User: The target is a LytR/AlgR family response regulator transcription factor from an unclassified Algoriphagus, possibly just one domain: MDNKKANTSAIHNNLFIRENGCLIKIKIDEIEFINTEDVNLKIYLKSKQYTLRNPVKDLMRKLPENQFKKVHKFYIVNLKNIETIKRTEIKINRVIIPLSRHYYNEISTSIKKQTISRNQIQ

The starting nanobody is: QVQLQESGGGLVQAGGSLRLSCAASGTTLSDYAVGWYRQAPGKQREWVAGIFGGGSTHYADFVKGRFTISRDNAKNTVFLQMNSLKPEDTAVYYCNRGAIHTSSTSGPWGKGTQVTVSS

Structure prediction before any mutation:
């Protein structure tokens, strides 16, 4: 039995959304962050944004597992595009996104293997 | 319903001071980042300062220590203390909650509060 429907969350770095009667291709790696505060999700790329009229769970089902992390009750970030992480904030491009303490611990763990430790002696 | 109201603007001579207020209803500001932005006539809106839930603050380069952003959680209000004002600080000032956008943006948010600095 073909599992294609269960595996169609993303076709290798592409997400298709419907806007204005058209299907629009979004490169998943170019997504910087998502604002979920409104009923319409706002998906931010470097120089443009899109609005999606779907529940957050529908969008997240189409994105690669472990690439996108919730960092605040209203913000999801693409880990690939993070520039800096501080205890209460994340910088991506020209935007500084609030980071709640609960999610700081989770995101720090998610990037631990990619973190260079300066004082590691053994 | 979330509403942010700017106040505290006015006319002041160069070198003077003003304190702007961003009061919120329908939300608790301590849970969010809050930013101040300004727009002079014929110019794009630009970011001025931001404050985050943990108390960390950020300022645009042109502020150069002249402005201080702060929060009073009991009043659910964020303040912008503006000292050593210059004529080029003349603008409508707006507050907004959420992520802090440090590049110029288009379009107004609320009504804002007018700051006019005379030479």
């Amino acid at each position: 039995m073909d599992n294609k429907k269960a595996n169609t969350s993303a076709i290798h770095n592409n997400l298709f959304i419907r806007e204005n009667g058209c299907l629009i291709k979004i490169k998943i790696d170019e997504i910087e962050f998502i604002n979920t505060e409104d009923v319409n999700l706002k998906i931010y790329l470097k120089s443009k944004q899109y609005t999606l009229r779907n529940p957050v769970k529908d969008l997240m089902r189409k994105l690669p597992e472990n690439q996108f992390k919730k960092v605040h009750k209203f913000y999801i970030v693409n880990l690939k595009n993070i520039e800096t992480i501080k205890r209460t904030e994340i910088k991506i491009n020209r935007v500084i996104i609030p980071l709640s303490r609960h999610y700081y611990n989770e995101i720090s763990t998610s990037i631990k293997k990619q973190t260079i430790s300066r004082n590691q002696i053994q | 319903q979330v509403q942010l109201q700017e106040s505290g603007g006015g006319l002041v001579q160069a070198g003077g001071s003003l304190r702007l207020s961003c009061a919120a209803s329908g939300t608790t500001l301590s849970d969010y980042a809050v930013g101040w932005y300004r727009q002079a006539p014929g110019k794009q809106r630009e970011w001025v300062a931001g404050i985050f839930g943990g108390g960390s603050t950020h300022y645009a380069d042109f502020v150069k220590g002249r402005f201080t952003i702060s929060r009073d959680n009991a009043k659910n209000t964020v303040f912008l203390q503006m000292n050593s004002l210059k004529p080029e600080d003349t603008a409508v000032y707006y507050c907004n909650r959420g992520a802090i956008h440090t590049s110029s943006t288009s379009g107004p948010w609320g009504k804002g509060t007018q700051v006019t600095v005379s030479s």

How does it sit?

Reply: The structures and outcomes here are all predictions, with no measured affinities behind them. Numbering is sequential along each chain, not by an antibody scheme.

In CDR3, I100 and T102 pair backbone to backbone with target I96 and R94. A99's backbone hydrogen-bonds to target Y75, H101 lies against target Y44 and V95, and R97 forms a salt bridge with target E37. In CDR1, D31 and Y32 meet the target around H72, and A33 rests on target P98. In CDR2, F52 covers target E89, I96 and P98, while S56 and H58 hydrogen-bond to that glutamate.

User: Does H58R give better affinity than this baseline?

Reply: No, predicted affinity is far poorer. H58 hydrogen-bonds to target E89 and packs against it and I96; the variant has no reliable pose. Arginine could complement the glutamate's charge, so the compact ring's fit may matter more.

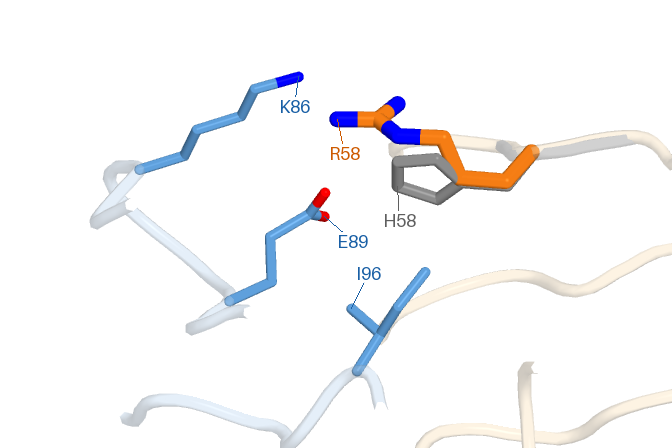
H58R overlaid on the baseline pose near target K86, E89 and I96, with the old side chain gray, the new orange and target residues blue. Here and below, any dashes link polar atoms that lie close in one sampled model; the text goes by what most predictions agree on, which may be fewer bonds.

User: Would I regret ordering T102V?

Reply: Probably; predicted binding gets much worse. Besides pairing backbones, T102 hydrogen-bonds to the backbone of target R94. Valine has a similar shape but no hydroxyl, which may explain why the docking becomes uncertain.

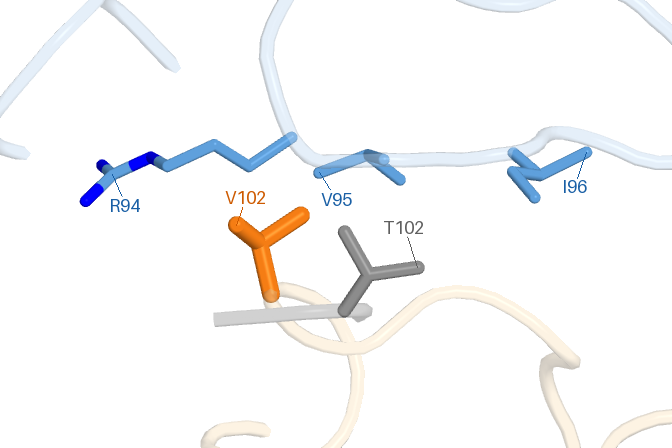
T102V overlaid near target R94, V95 and I96.

User: Does S106D reduce binding?

Reply: Yes, sharply, in the prediction, leaving no dependable pose. S106 in CDR3 has no steady target contact, so lost contacts don't explain it. The new charge might be unwelcome near target D38.

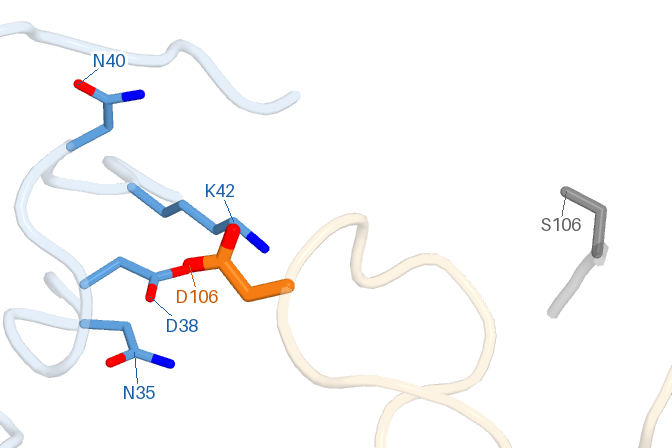
S106D overlaid near target N35, D38, N40 and K42.

User: Do G54R and S56G together weaken binding?

Reply: Yes, predicted binding is far weaker, and the nanobody's placement is uncertain. In the baseline, G54 grazes target T88 and S56 hydrogen-bonds to target E89. Added bulk, the missing hydroxyl or both could be responsible.

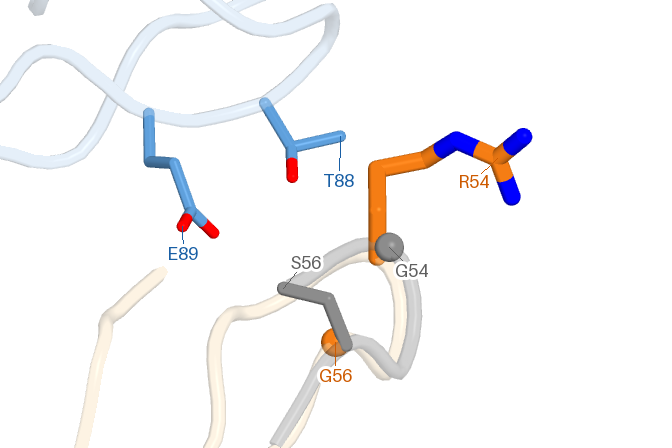
G54R and S56G overlaid near target T88 and E89.

User: True or false: G54A alone would outperform the baseline.

Reply: False, it is predicted to bind worse. Alanine packs against target T88, which glycine only brushes, yet that doesn't pay off. CDR2 may need glycine's backbone freedom here.

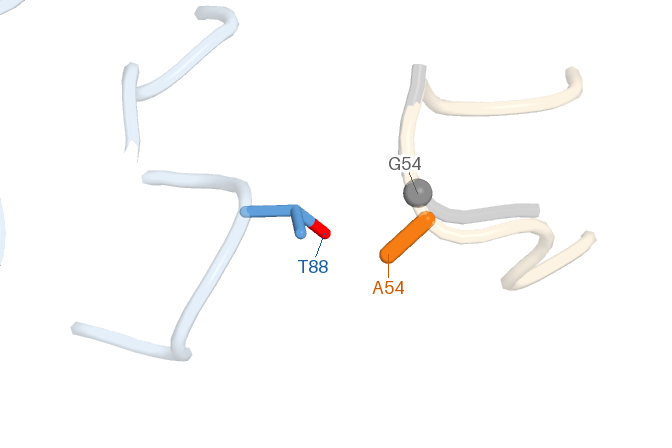
G54A beside target T88.

User: Does S103F improve affinity?

Reply: No, computed affinity is much poorer. S103 in CDR3 sits against target R94, and with phenylalanine no convincing pose emerges. Aromatic rings can stack on arginine, but this spot may lack room.

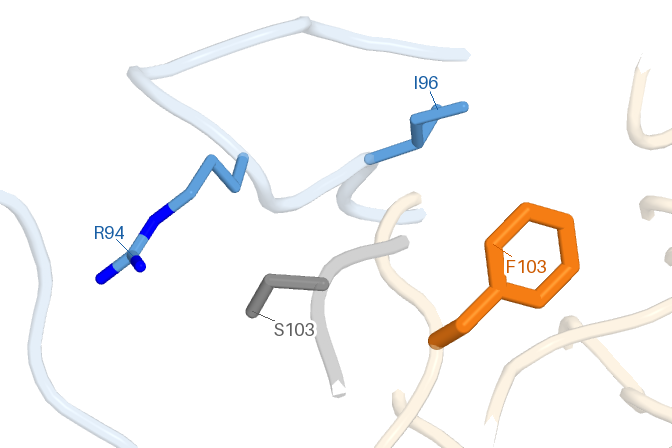
S103F overlaid near target R94 and I96.

User: Is F52V a substitution I'd regret?

Reply: No, it improves predicted binding and becomes the baseline. Valine gives up phenylalanine's contacts with target I96 and P98, keeps E89 and adds T88. Meanwhile, binder I100 gains packing against target I96. The smaller side chain may let CDR3 settle closer.

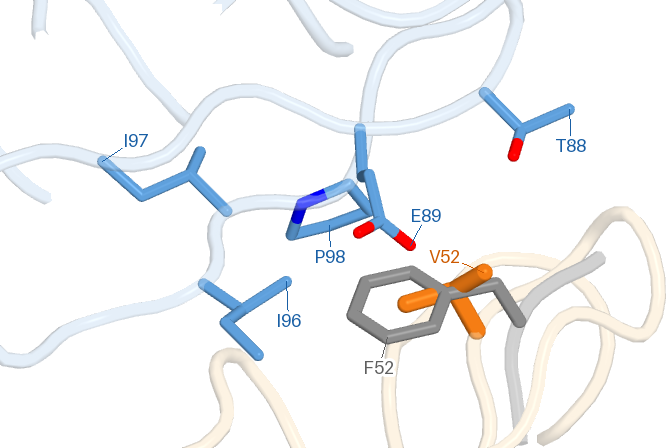
F52V among target T88, E89, I96, I97 and P98.

User: Does Y32F with G98F reduce binding?

Reply: Yes, predicted binding falls steeply. F32 keeps tyrosine's packing on target H72 and F74. G98 in CDR3 only skims target Y75 and P98, whereas F98 presses on Y75. Binder A99 loses its packing on that tyrosine, and S103 its packing on target R94. That suggests a displaced CDR3, though neither substitution is isolated.

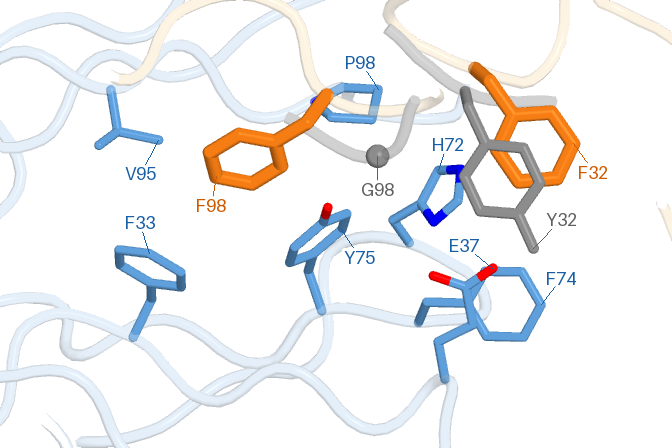
Y32F and G98F with target residues including H72, F74, Y75 and P98.

User: Does Y32H with S56T weaken binding?

Reply: No, predicted binding looks about the same, and the baseline stays. H32 keeps target F74 but loses H72, the hydrogen bond from position 56 moves from target E89 to T88, and I100 stops packing on target I96. The changes may be minor or may offset each other.

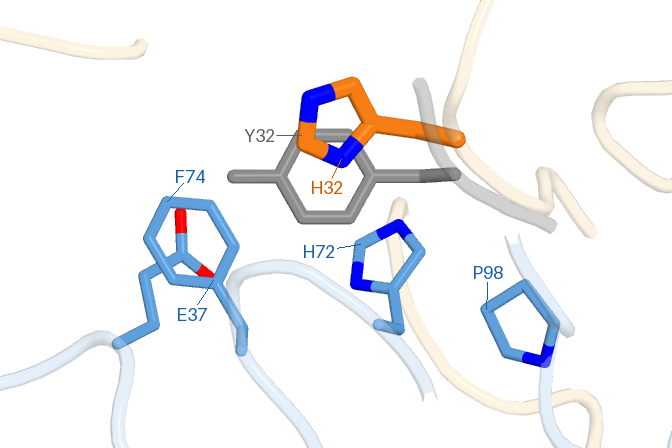
Y32H near target E37, H72, F74 and P98.

User: True or false: H101V would beat the baseline.

Reply: False, it is expected to bind worse. Histidine packs against target V95, while valine only grazes V95 and R94. It is more hydrophobic but probably too short.

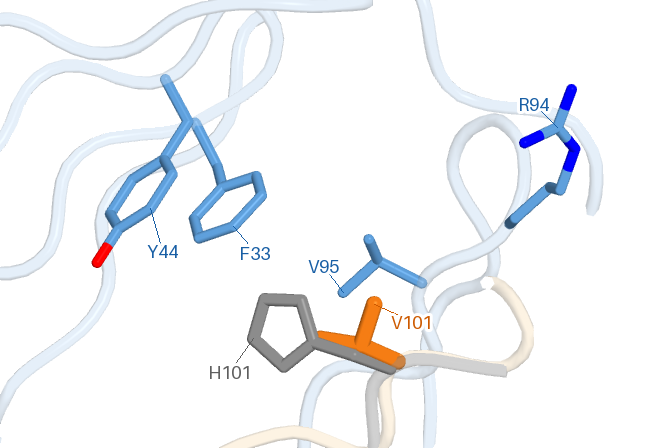
H101V near target F33, Y44, R94 and V95.

User: Does G98N give better affinity?

Reply: No, modelled affinity is far poorer. Glycine's light contacts with target Y75 and P98 become equally light ones with N35 and Y75, which explains little. CDR3 may need glycine's small size or flexibility to lie against the target.

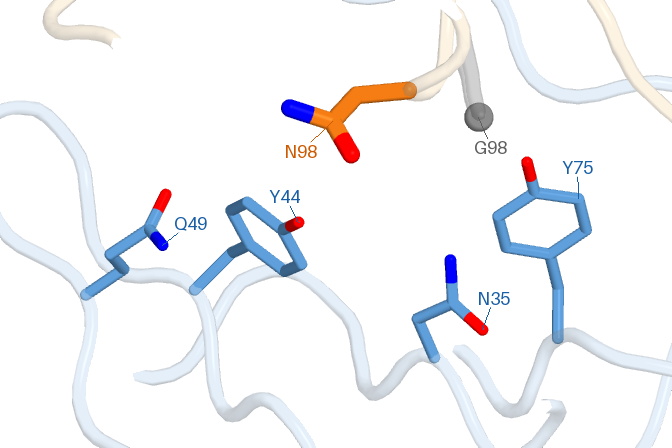
G98N near target N35, Y44, Q49 and Y75, with the old binder overlaid on the new pose.

User: Would I regret G98M with I100P?

Reply: Probably; predicted binding is much worse, with no trustworthy pose. I100 normally packs on target I96 and pairs with its backbone, and proline has no amide hydrogen to donate. Methionine also adds bulk where glycine skims target Y75 and P98, so either could be at fault.

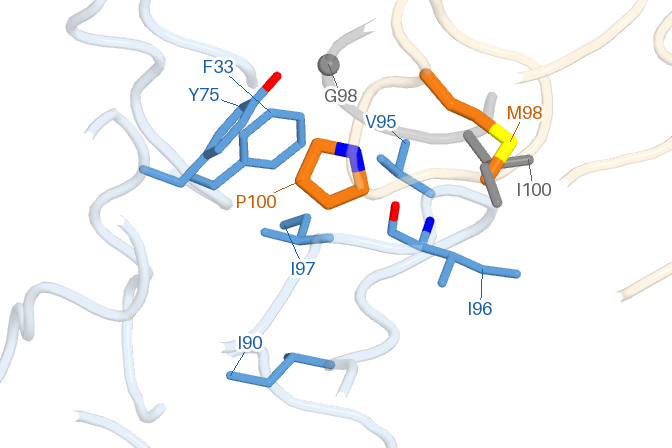
G98M and I100P overlaid near target residues including Y75, V95, I96 and I97.

User: Does S103G with S106Q reduce binding?

Reply: No, it increases predicted binding, and both substitutions join F52V in the baseline. Glycine loosens serine's contact with target R94. At 106, serine just brushes target Q49, while the longer, neutral glutamine packs against target Y44. That contact or a freer loop could help; the trial doesn't separate them.

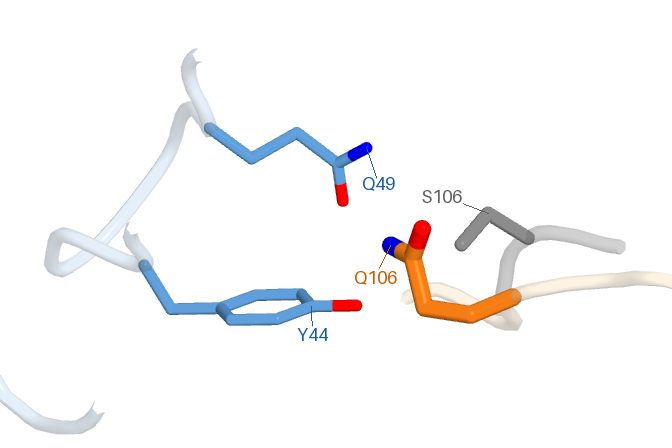
S106Q beside target Y44 and Q49.

User: Does T102N weaken binding?

Reply: Yes, greatly, by prediction. Threonine's hydrogen bonds to the target R94 backbone give way to an uncertain pose. Since valine also fares badly, the site seems to need both threonine's shape and its hydroxyl.

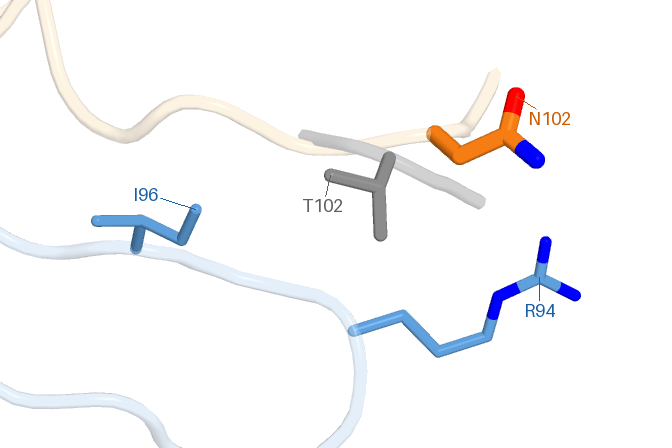
T102N overlaid near target R94 and I96.

User: True or false: V52A would outperform the baseline.

Reply: False, it is predicted to underperform. Both residues pack on target E89, so the contacts don't show why. Valine may fill a space that alanine leaves open and phenylalanine crowds.

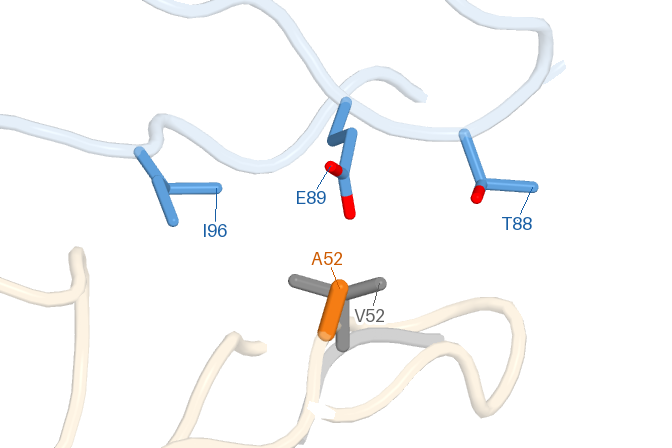
V52A near target T88, E89 and I96.

User: Does Y32D with G98F improve affinity?

Reply: No, predicted affinity is far poorer, and no pose is reliable. Aspartate removes the ring lying against target H72 and F74, while phenylalanine adds bulk beside target Y75 and P98. Either may hurt, though every variant replacing G98 so far fares badly.

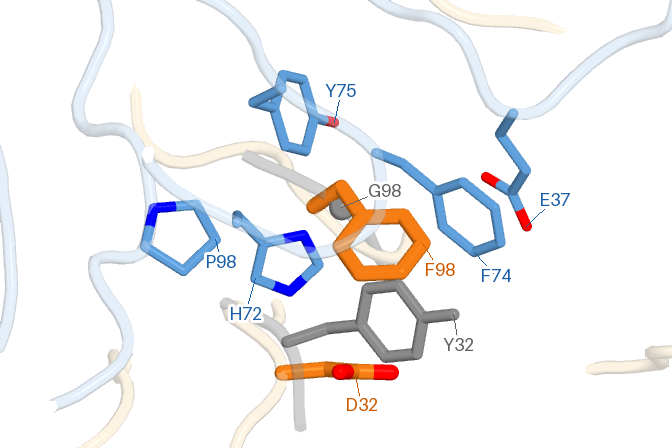
Y32D and G98F overlaid near target E37, H72, F74, Y75 and P98.

User: Would I regret I100T?

Reply: Probably; predicted binding drops heavily, with no settled pose. Threonine could still pair backbones with target I96, so isoleucine's hydrophobic packing on that residue likely matters too.

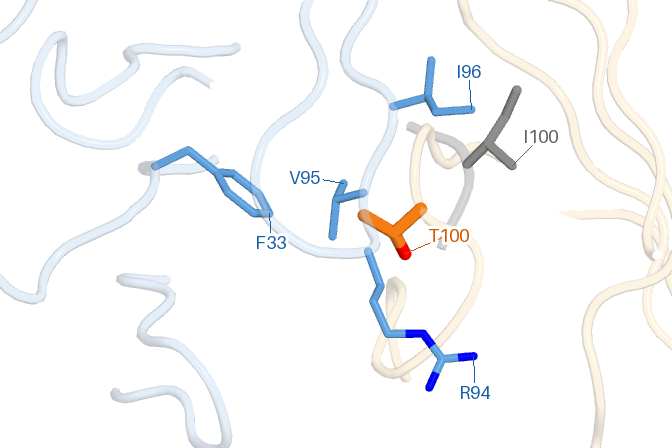
I100T overlaid near target F33, R94, V95 and I96.

User: Which design is best overall?

Reply: The one carrying F52V, S103G and S106Q has a confidently modelled interface and is predicted to bind far better than the start: QVQLQESGGGLVQAGGSLRLSCAASGTTLSDYAVGWYRQAPGKQREWVAGIVGGGSTHYADFVKGRFTISRDNAKNTVFLQMNSLKPEDTAVYYCNRGAIHTGSTQGPWGKGTQVTVSS

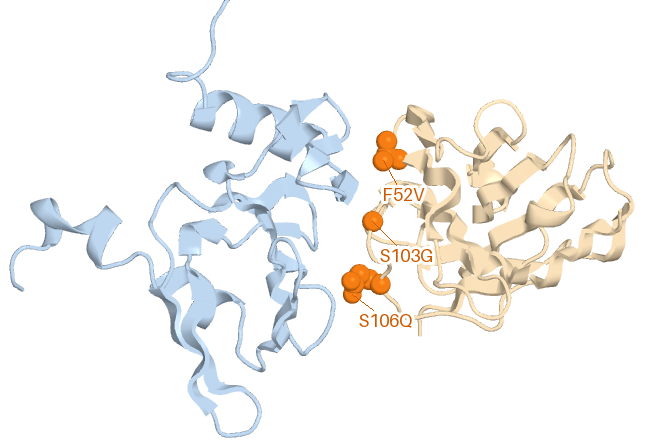
The final complex, with the target pale blue, the binder pale orange and side chains that differ from the start as orange spheres.

User: What does this target want from a binder?

Reply: The predictions favor a CDR3 that pairs with the target backbone from R94 to I96, using hydrophobic isoleucine at 100, histidine's reach at 101 and threonine at 102. Glycine is preferred at 98, and G103 with Q106 helps as a pair. Binder R97 and A99 anchor to target E37 and Y75, though no trial varies them.

In CDR2, they favor medium-sized valine at 52, glycine at 54 and histidine at 58 to hydrogen-bond to target E89. In CDR1, a ring at 32 covers target F74, with some apparent latitude in its identity.

They disfavor replacing G54 or G98, bulk at 103, aspartate at 106, arginine at 58, and changes to the run from I100 to T102.